# Fitting a nanobody to a bacterial dehydratase

Covering a protein surface displaces water, which benefits nonpolar groups but leaves charged ones in need of new partners. A largely helical site on the target, 4a-hydroxytetrahydrobiopterin dehydratase from Streptacidiphilus, posed both problems, with alanines and leucines lying among acidic and basic side chains. All structures and binding outcomes here were computed, and none was measured.

Target sequence: MMREPLADAAVTQGLASAPGWSREGDSLVAAYKPGRDRVLAFYTALAALEDELNHHATVTILYGSVALRVNTHDAGDRITATDLRFAERVAALAKDLDVPNT

Starting nanobody (VHH): EVQLVESGGGLVQTGGSLRLSCTASGSTPLIYKMGWYRQVPGTQYELVAGINLFGNIKYEDSVKGRFTISRDNAKNTLYLQMNSLKPEDTGMYYCAGKTVSSEGDSWGQGTQVTVSS

Computed backbone of the complex, before any changes:
Amino acid sequence: MMREPLADAAVTQGLASAPGWSREGDSLVAAYKPGRDRVLAFYTALAALEDELNHHATVTILYGSVALRVNTHDAGDRITATDLRFAERVAALAKDLDVPNT
Amino acid sequence: EVQLVESGGGLVQTGGSLRLSCTASGSTPLIYKMGWYRQVPGTQYELVAGINLFGNIKYEDSVKGRFTISRDNAKNTLYLQMNSLKPEDTGMYYCAGKTVSSEGDSWGQGTQVTVSS
């Protein structure tokens, strides 16, 4: 399946279904604060989701916080529908784990 | 695909106790939220008790103080200890789990709990 970069309006509309996510340039970004005692377990769940979706973010762990940045490399490092689905799924996971955004 | 199998249901008198078990098997992606649901035939399912990956627990108000949910990760088993049972607790009890691969919960086949007066 060919992945195509989304128009700006489509990205804006898609973010309504991914609370806690926003656009930064050609990427979608979010940050979560599971806390130091839960950060490894949160990342383990996140990594399992990434592998299931076959789509992986840049993930930065700083003490008890997890920051994510995602776009689609084979679409010229632009935002695609795959990125919005990823953001939506990560937001749902965080909600089910009671992990707030930063 | 994950398979969930419940056991431990049965017939018990008011005031009695039962312990339900739910064992997960099969190709199991991470299960990050599990729970017990119950249904009286012709009614909607209701969450009885739930536990997430971090051990956060939620109980339906009518079972608080009487039921205890717990998990043994080494055995991939979820438990529901049901004490001080009442006729209103009668129903089919289902184990359900949410995984990263599913669009919805995975459900077991259910185990019947019947509490006699």
């Amino acid at each position: 399946m060919m992945r195509e970069p989304l128009a700006d309006a489509a990205v804006t509309q898609g973010l309504a279904s991914a609370p806690g996510w926003s656009r930064e340039g050609d990427s979608l970004v979010a940050a979560y604060k599971p806390g130091r005692d839960r950060v490894l377990a949160f990342y383990t769940a996140l990594a399992a989701l990434e592998d299931e979706l076959n789509h992986h973010a840049t993930v930065t762990i700083l003490y008890g916080s997890v920051a994510l940045r995602v776009n689609t490399h084979d679409a010229g490092d632009r935002i695609t529908a795959t990125d919005l689905r990823f953001a939506e799924r990560v937001a749902a996971l965080a909600k089910d784990l009671d992990v707030p955004n930063t | 695909e994950v398979q969930l199998v419940e056991s431990g249901g049965g017939l018990v008198q008011t005031g009695g106790s039962l312990r339900l078990s739910c064992t997960a098997s099969g190709s199991t992606p991470l299960i990050y939220k599990m729970g017990w649901y119950r249904q009286v035939p012709g009614t909607q399912y209701e969450l009885v008790a739930g536990i997430n990956l971090f051990g956060n627990i939620k109980y339906e108000d009518s079972v608080k103080g009487r039921f205890t949910i717990s998990r043994d990760n080494a055995k991939n088993t979820l438990y529901l200890q049901m004490n001080s049972l009442k006729p209103e607790d009668t129903g089919m009890y289902y184990c359900a789990g949410k995984t990263v691969s599913s669009e919805g919960d995975s459900w077991g086949q259910g185990t019947q709990v019947t509490v006699s007066s």

Residues are numbered sequentially along each chain, without an antibody numbering scheme. Every change was made in the nanobody, and each variant was built on and compared with the best design so far.

## Y32F + F54D + S102R

These changes touched all three binding loops. In CDR1, Tyr32 lay against target Leu93, Asp96 and Leu97, hydrogen bonding to the aspartate. In CDR2, Phe54 covered target Arg38, Ala41, Phe42, Leu97 and Val99, while Ser102 in CDR3 grazed target Arg89.

The combination was predicted to destabilize the complex greatly. No reliable binding arrangement emerged, although a charge facing the mostly nonpolar patch at position 54 was a plausible liability.

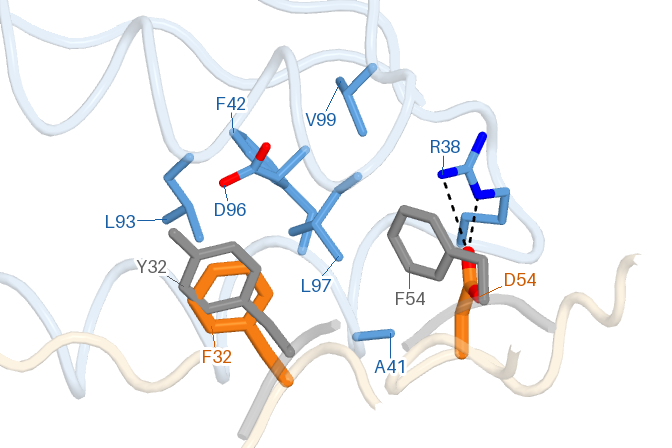
F54D and Y32F near target Phe42, Asp96 and Leu97, with old side chains gray, new ones orange and target residues blue. Only one of the repeated predictions is pictured each time, with dashes for its possible hydrogen bonds; some don't hold up in repeat predictions, and the text doesn't count them.

## F54Y + S102G

This variant added a hydroxyl to Phe54, on that same patch, and removed the side chain of the marginal Ser102. The prediction was a less stable complex. Tyr54 lost target Phe42, while binder Lys33 and Asn52 lost their salt bridge and backbone hydrogen bond to target Asp96. The larger, more polar ring may have displaced its neighbors.

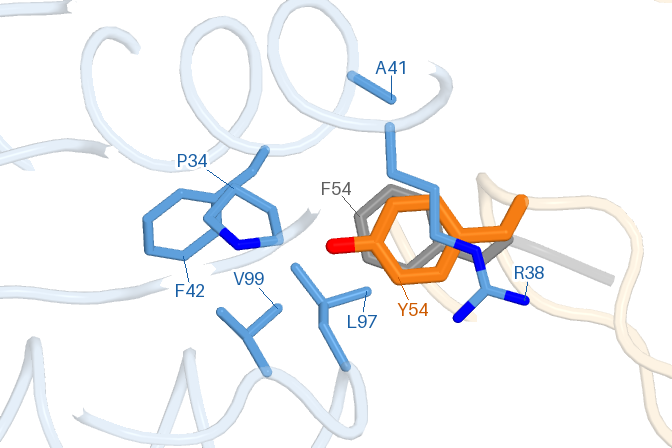
F54Y beside target Arg38, Ala41, Phe42 and Leu97.

## Y32H + S101A

Histidine replaced Tyr32, a partner of target Asp96, and alanine replaced Ser101, which brushed target Glu52 and Arg89. Predicted stability was essentially unchanged, and the starting design was retained. His32 reproduced the tyrosine's contacts, hydrogen bond included, suggesting that a smaller ring sufficed. Ala101 settled against target Glu52 as binder Val100 left it.

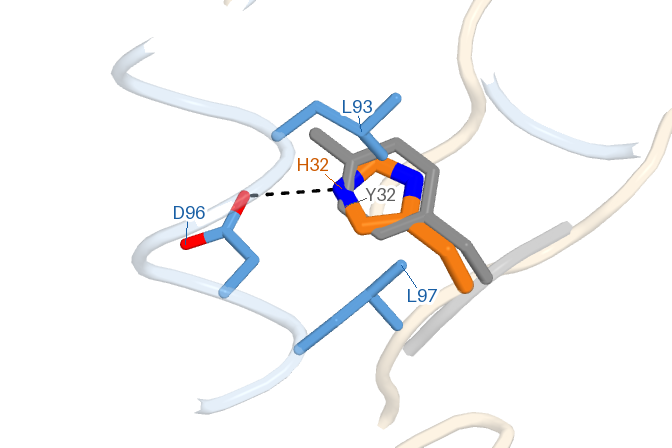
Y32H beside target Leu93, Asp96 and Leu97.

## F54V + S101A

The same replacement of the loosely engaged Ser101 was paired with valine in place of Phe54, which spanned target Arg38 to Val99. This pair was predicted to stabilize the complex, and both changes were carried forward.

Val54 gave up target Val99 but kept the rest of the patch and formed a backbone hydrogen bond to Arg38. Ala101 again met target Glu52, and binder Leu30 and Leu53 gained contacts along the helix bearing Ala41. A smaller residue at 54 may have let the loops sit closer, though neither change was tested alone.

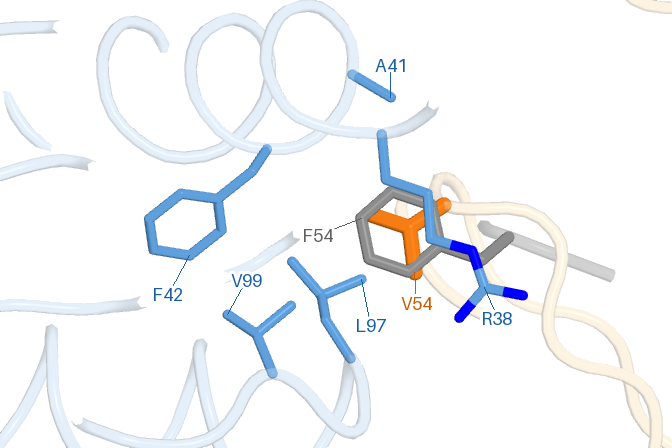
F54V beside target Arg38, Ala41, Phe42 and Leu97.

## L30Q

Leu30, in CDR1, rested on target Thr44, Ala45 and Ala48. Substituting glutamine was predicted to destabilize the complex severely. Gln30 only skimmed Thr44 and Ala48, and a salt bridge from binder Lys58 to target Asp98 disappeared. This methyl-rich surface probably offered an amide little in return for shedding water.

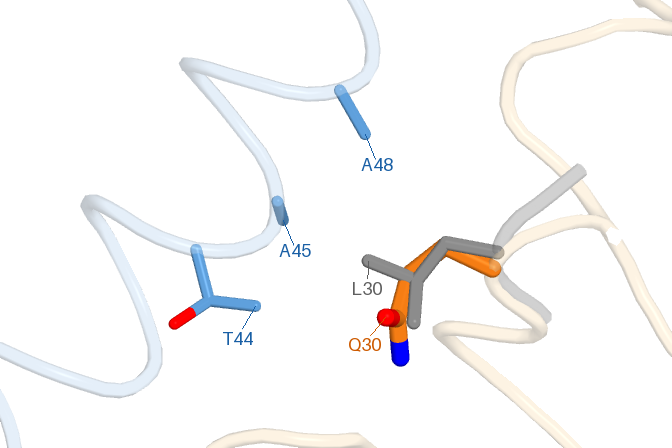
L30Q opposite target Thr44, Ala45 and Ala48.

## Y32I

Isoleucine removed the ring with which Tyr32 touched target Leu93, Asp96 and Leu97, along with its hydrogen-bonding hydroxyl. The complex was predicted to become more stable, and Ile32 joined the best design so far.

Ile32 contacted only Leu93 and Asp96, while binder Glu103 gained contact with target Arg89. The hydrogen bond was evidently dispensable. A compact aliphatic group may have fitted Leu93 better, but the contacts alone did not explain the gain.

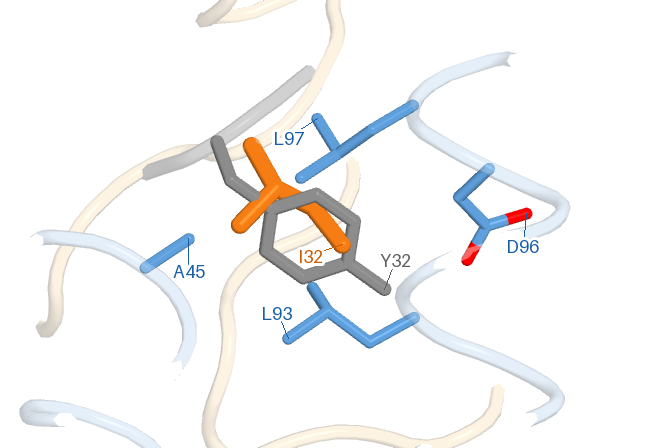
Y32I beside target Leu93, Asp96 and Leu97.

## K33L + V54F + N56Q

Binder Lys33 formed a salt bridge with target Asp96, Val54 occupied the patch around target Phe42, and Asn56 hydrogen bonded to target Arg38. Changing all three lowered the predicted stability.

Leu33 and Gln56 kept contact but lost those polar bonds. Phe54 reached target Val99 again, yet binder Asn52 lost its hydrogen bonds to target residues 96 to 98. The extra nonpolar contact apparently could not repay these losses.

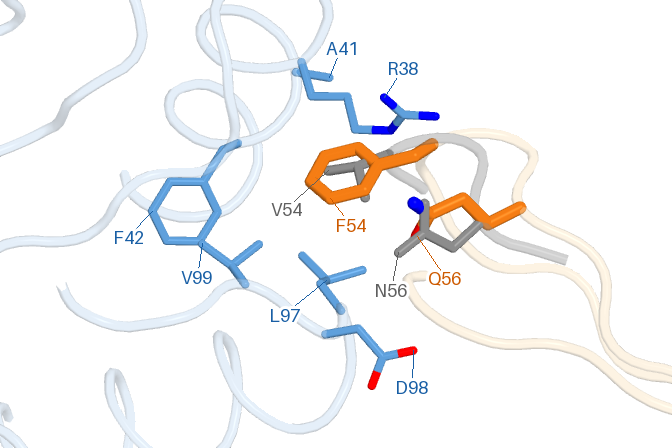
V54F and N56Q near target Arg38, Phe42 and Asp98.

## L30F

An aromatic ring replaced Leu30 over target Thr44, Ala45 and Ala48. A large destabilization was predicted. Phe30 touched Thr44 and Ala48 but missed Ala45, suggesting that this position required a particular shape as well as nonpolar character.

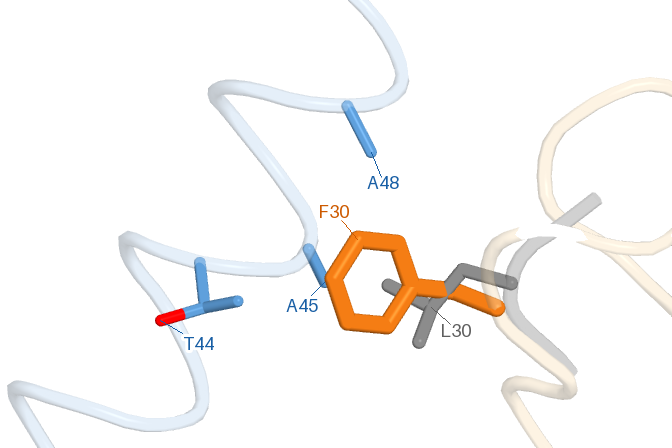
L30F opposite target Thr44, Ala45 and Ala48.

## L30G

Glycine removed the Leu30 side chain from those same three target residues. This too was predicted to leave the complex much less stable. Gly30 made no lasting contact, and binder Asn52 lost its bond to the target Asp96 backbone. All three replacements had lost Ala45, so leucine's branched tip probably fitted this helix face especially well.

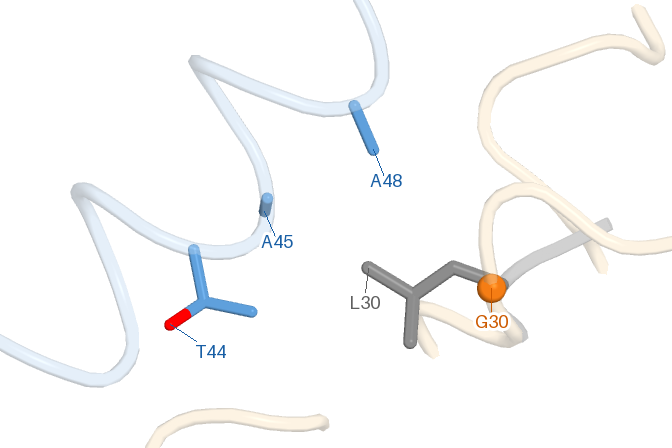
L30G opposite target Thr44, Ala45 and Ala48.

## K33H + V54F

Histidine replaced Lys33, the salt-bridge partner of target Asp96, and phenylalanine replaced Val54 beside target Phe42. Predicted stability fell sharply.

His33, shorter and usually uncharged, scarcely reached Asp96. Phe54 added target Val99, but binder Asn52 again lost its bonds to the target backbone. Because both returns to phenylalanine also removed Lys33, the two effects could not be separated.

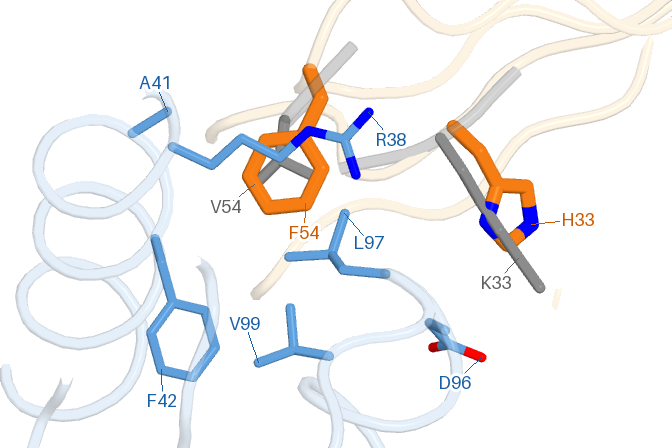
V54F and K33H near target Phe42, Asp96 and Leu97.

## L53Y + N56P + V100T

Binder Leu53 touched target Ala45, and Asn56 bonded to target Arg38. Val100 lay on target Ala48 and Leu49, its backbone hydrogen bonded to Arg89. Together, the replacements were predicted to destabilize the complex.

Tyr53 spread onto target Ala41 and Thr44, and Thr100 kept valine's contacts, but Pro56 lost the hydrogen bond. Proline's rigidity, tyrosine's bulk or a hydroxyl beside Leu49 could each have contributed.

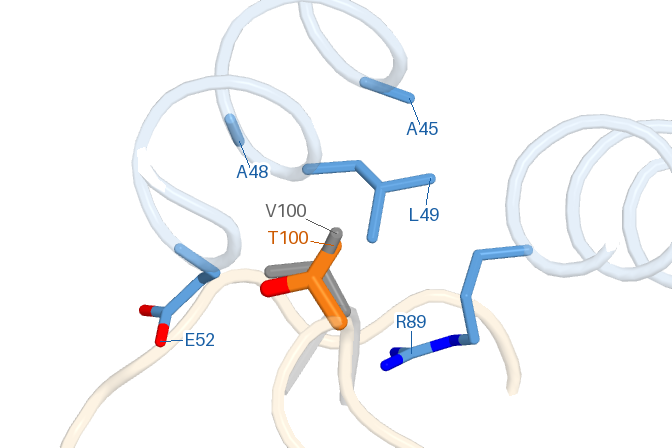
V100T near target Ala48, Leu49 and Arg89.

## V54L + V100G

Val54, facing target Phe42 and Leu97, grew by one carbon, while Val100 lost the side chain covering target Ala48 and Leu49. The modelled complex was destabilized.

Leu54 kept valine's partners and made a backbone hydrogen bond to target Arg38. Gly100 merely grazed target Glu52, and the bond to Arg89 passed to binder Ala101. Uncovering Ala48 and Leu49 seemed the likelier cost.

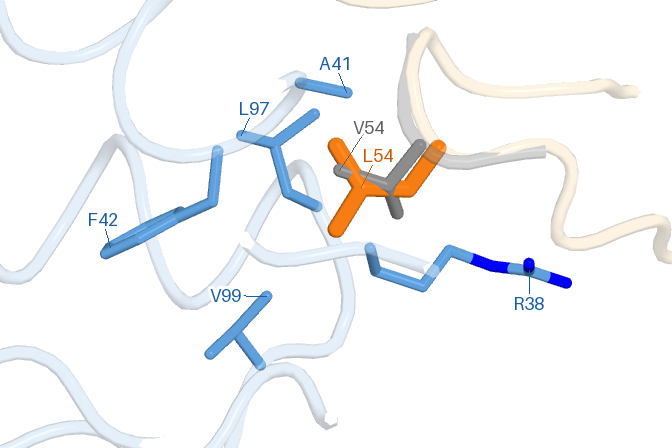
V54L beside target Arg38, Ala41, Phe42 and Leu97.

## N52I + N56D

Binder Asn52 hydrogen bonded to target Asp98 and the backbone of Asp96 and Leu97, while Asn56 bonded to target Arg38. Replacing both was predicted to destabilize the complex strongly.

Ile52 still touched Leu97, but its side chain could form no hydrogen bonds. Asp56 gained a salt bridge to Arg38 while sitting close to the negative Asp98. Lost bonds and repulsion probably outweighed the new ion pair.

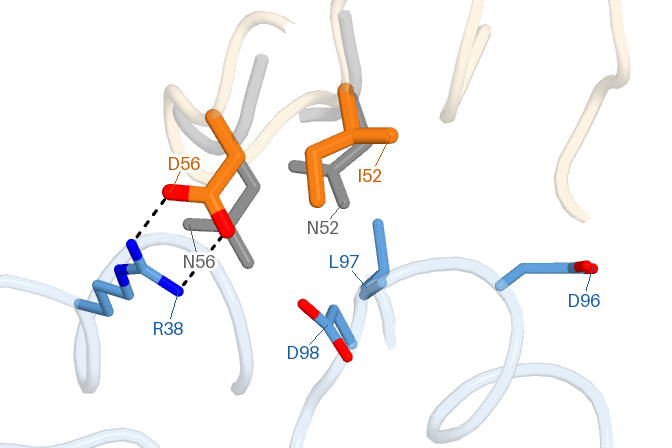
N52I and N56D near target Arg38, Asp96, Leu97 and Asp98.

## T28D + P29T + V54L

Thr28 and Pro29, in CDR1, had no persistent target contacts, whereas Val54 touched target Arg38, Ala41, Phe42 and Leu97. These changes were predicted to stabilize the complex, and all three were kept.

Asp28 and Thr29 also stayed clear of the target. Leu54 retained the patch and again bonded to Arg38 through its backbone. Leucine may have filled the space better, or removing proline may have relaxed CDR1, but the contacts did not settle the cause.

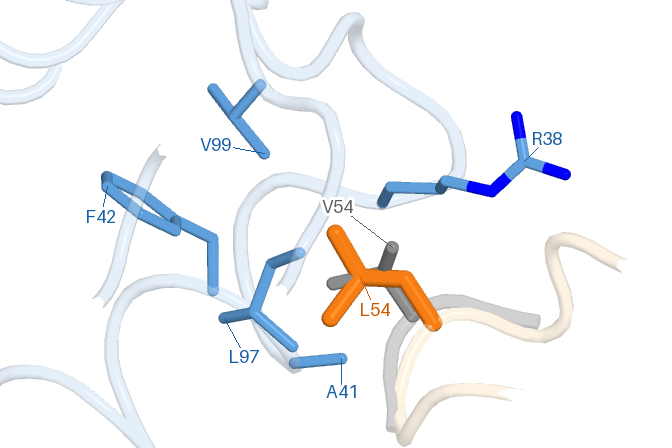
V54L against target Arg38, Ala41, Phe42 and Leu97.

## L54W + K98H + S102W

Binder Leu54 covered the patch around target Phe42, Lys98 formed a second salt bridge to target Asp96, and Ser102 brushed target Arg89. Introducing three rings brought a steep predicted loss of stability.

Trp54 reached target Val99 and bonded to the Leu97 backbone, while binder Asn52 lost its hold on Leu97. His98 offered Asp96 only a hydrogen bond, and Trp102 made little contact. Crowding and the lost charge were both plausible causes.

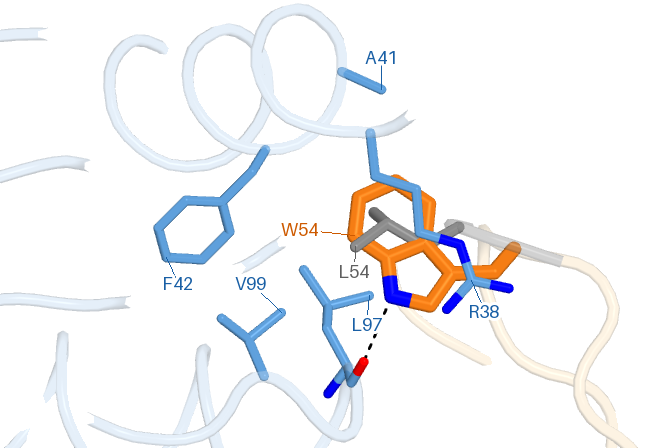
L54W beside target Arg38, Phe42, Leu97 and Val99.

## N52Q + K98F + V100S

Binder Asn52 bonded to target residues 96 to 98, Lys98 paired with target Asp96, and Val100 covered target Ala48 and Leu49. This variant was predicted to be far less stable as a complex. No dependable arrangement was found, so new contacts could not be assigned. Altering hydrogen-bond reach, charge and nonpolar cover together probably disturbed too much.

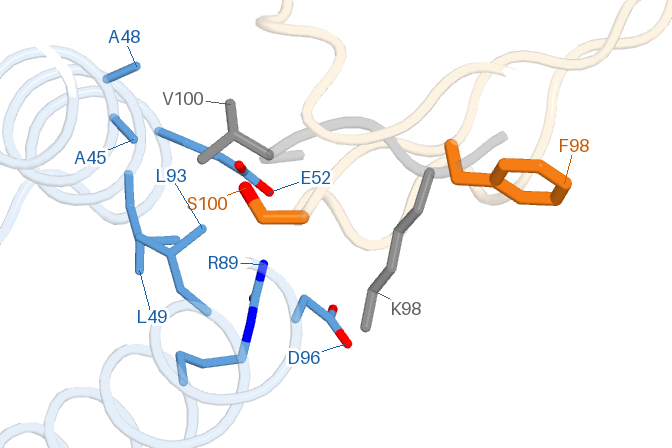
V100S and K98F near target Ala48, Leu49, Arg89 and Asp96.

## I32L + N52V + A101D

Binder Ile32 touched target Leu93 and Asp96, Asn52 bonded to target residues 96 to 98, and Ala101 rested against target Glu52. The changes were predicted to destabilize the complex markedly.

Leu32 exchanged Asp96 for Leu97, Val52 lost the hydrogen bonds, and Asp101 placed a negative charge beside Glu52. The latter two were the likelier penalties.

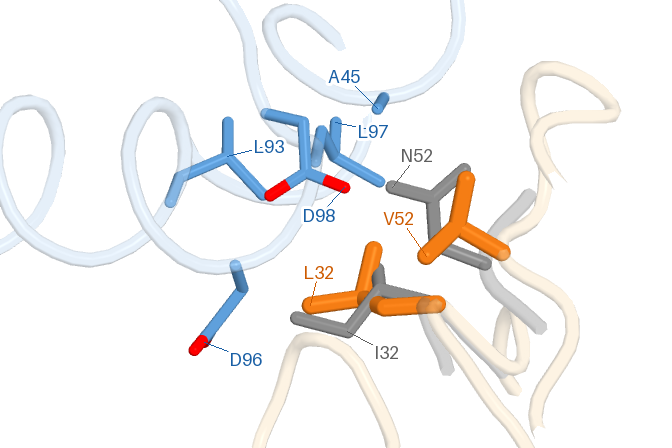
I32L and N52V near target Leu93, Asp96, Leu97 and Asp98.

## What this target wants from a binder

The best design overall carried T28D + P29T + Y32I + F54L + S101A. Its interface was modelled with confidence, and its complex was predicted to be much more stable than the starting one.

Final sequence: EVQLVESGGGLVQTGGSLRLSCTASGSDTLIIKMGWYRQVPGTQYELVAGINLLGNIKYEDSVKGRFTISRDNAKNTLYLQMNSLKPEDTGMYYCAGKTVASEGDSWGQGTQVTVSS

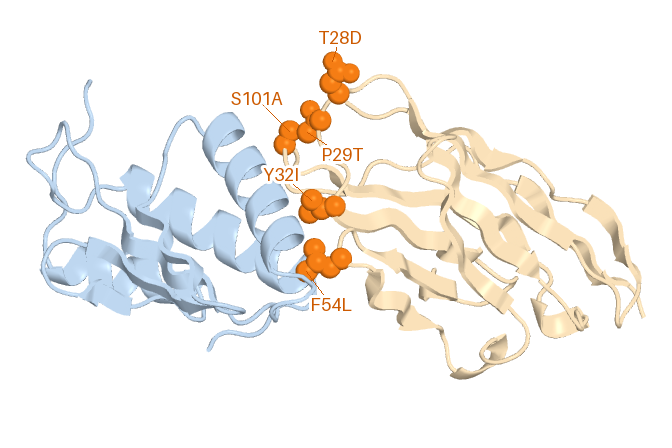
The final complex, with the target pale blue, the binder pale orange and side chains that differ from the start as orange spheres.

The predictions favored moderately sized aliphatic side chains on the nonpolar surfaces. The clearest evidence, from single changes, supported Leu30 against target Thr44 and Ala45, and Ile32 against target Leu93. Combined changes pointed to leucine or valine at 54, facing target Phe42 and Leu97, to Val100 over target Ala48 and Leu49, and to a small, neutral residue at 101.

They also favored keeping the polar network, although its members were changed only in combinations. Binder Lys33 and Lys98 paired with target Asp96, Asn52 bonded to the adjoining backbone, and Asn52, Asn56 and Lys58 engaged target Asp98.

The features to avoid, on these predictions, were polar, aromatic or absent side chains at 30, large rings at 54, loss of the lysines or Asn52, and acidic groups near target Glu52 or Asp98.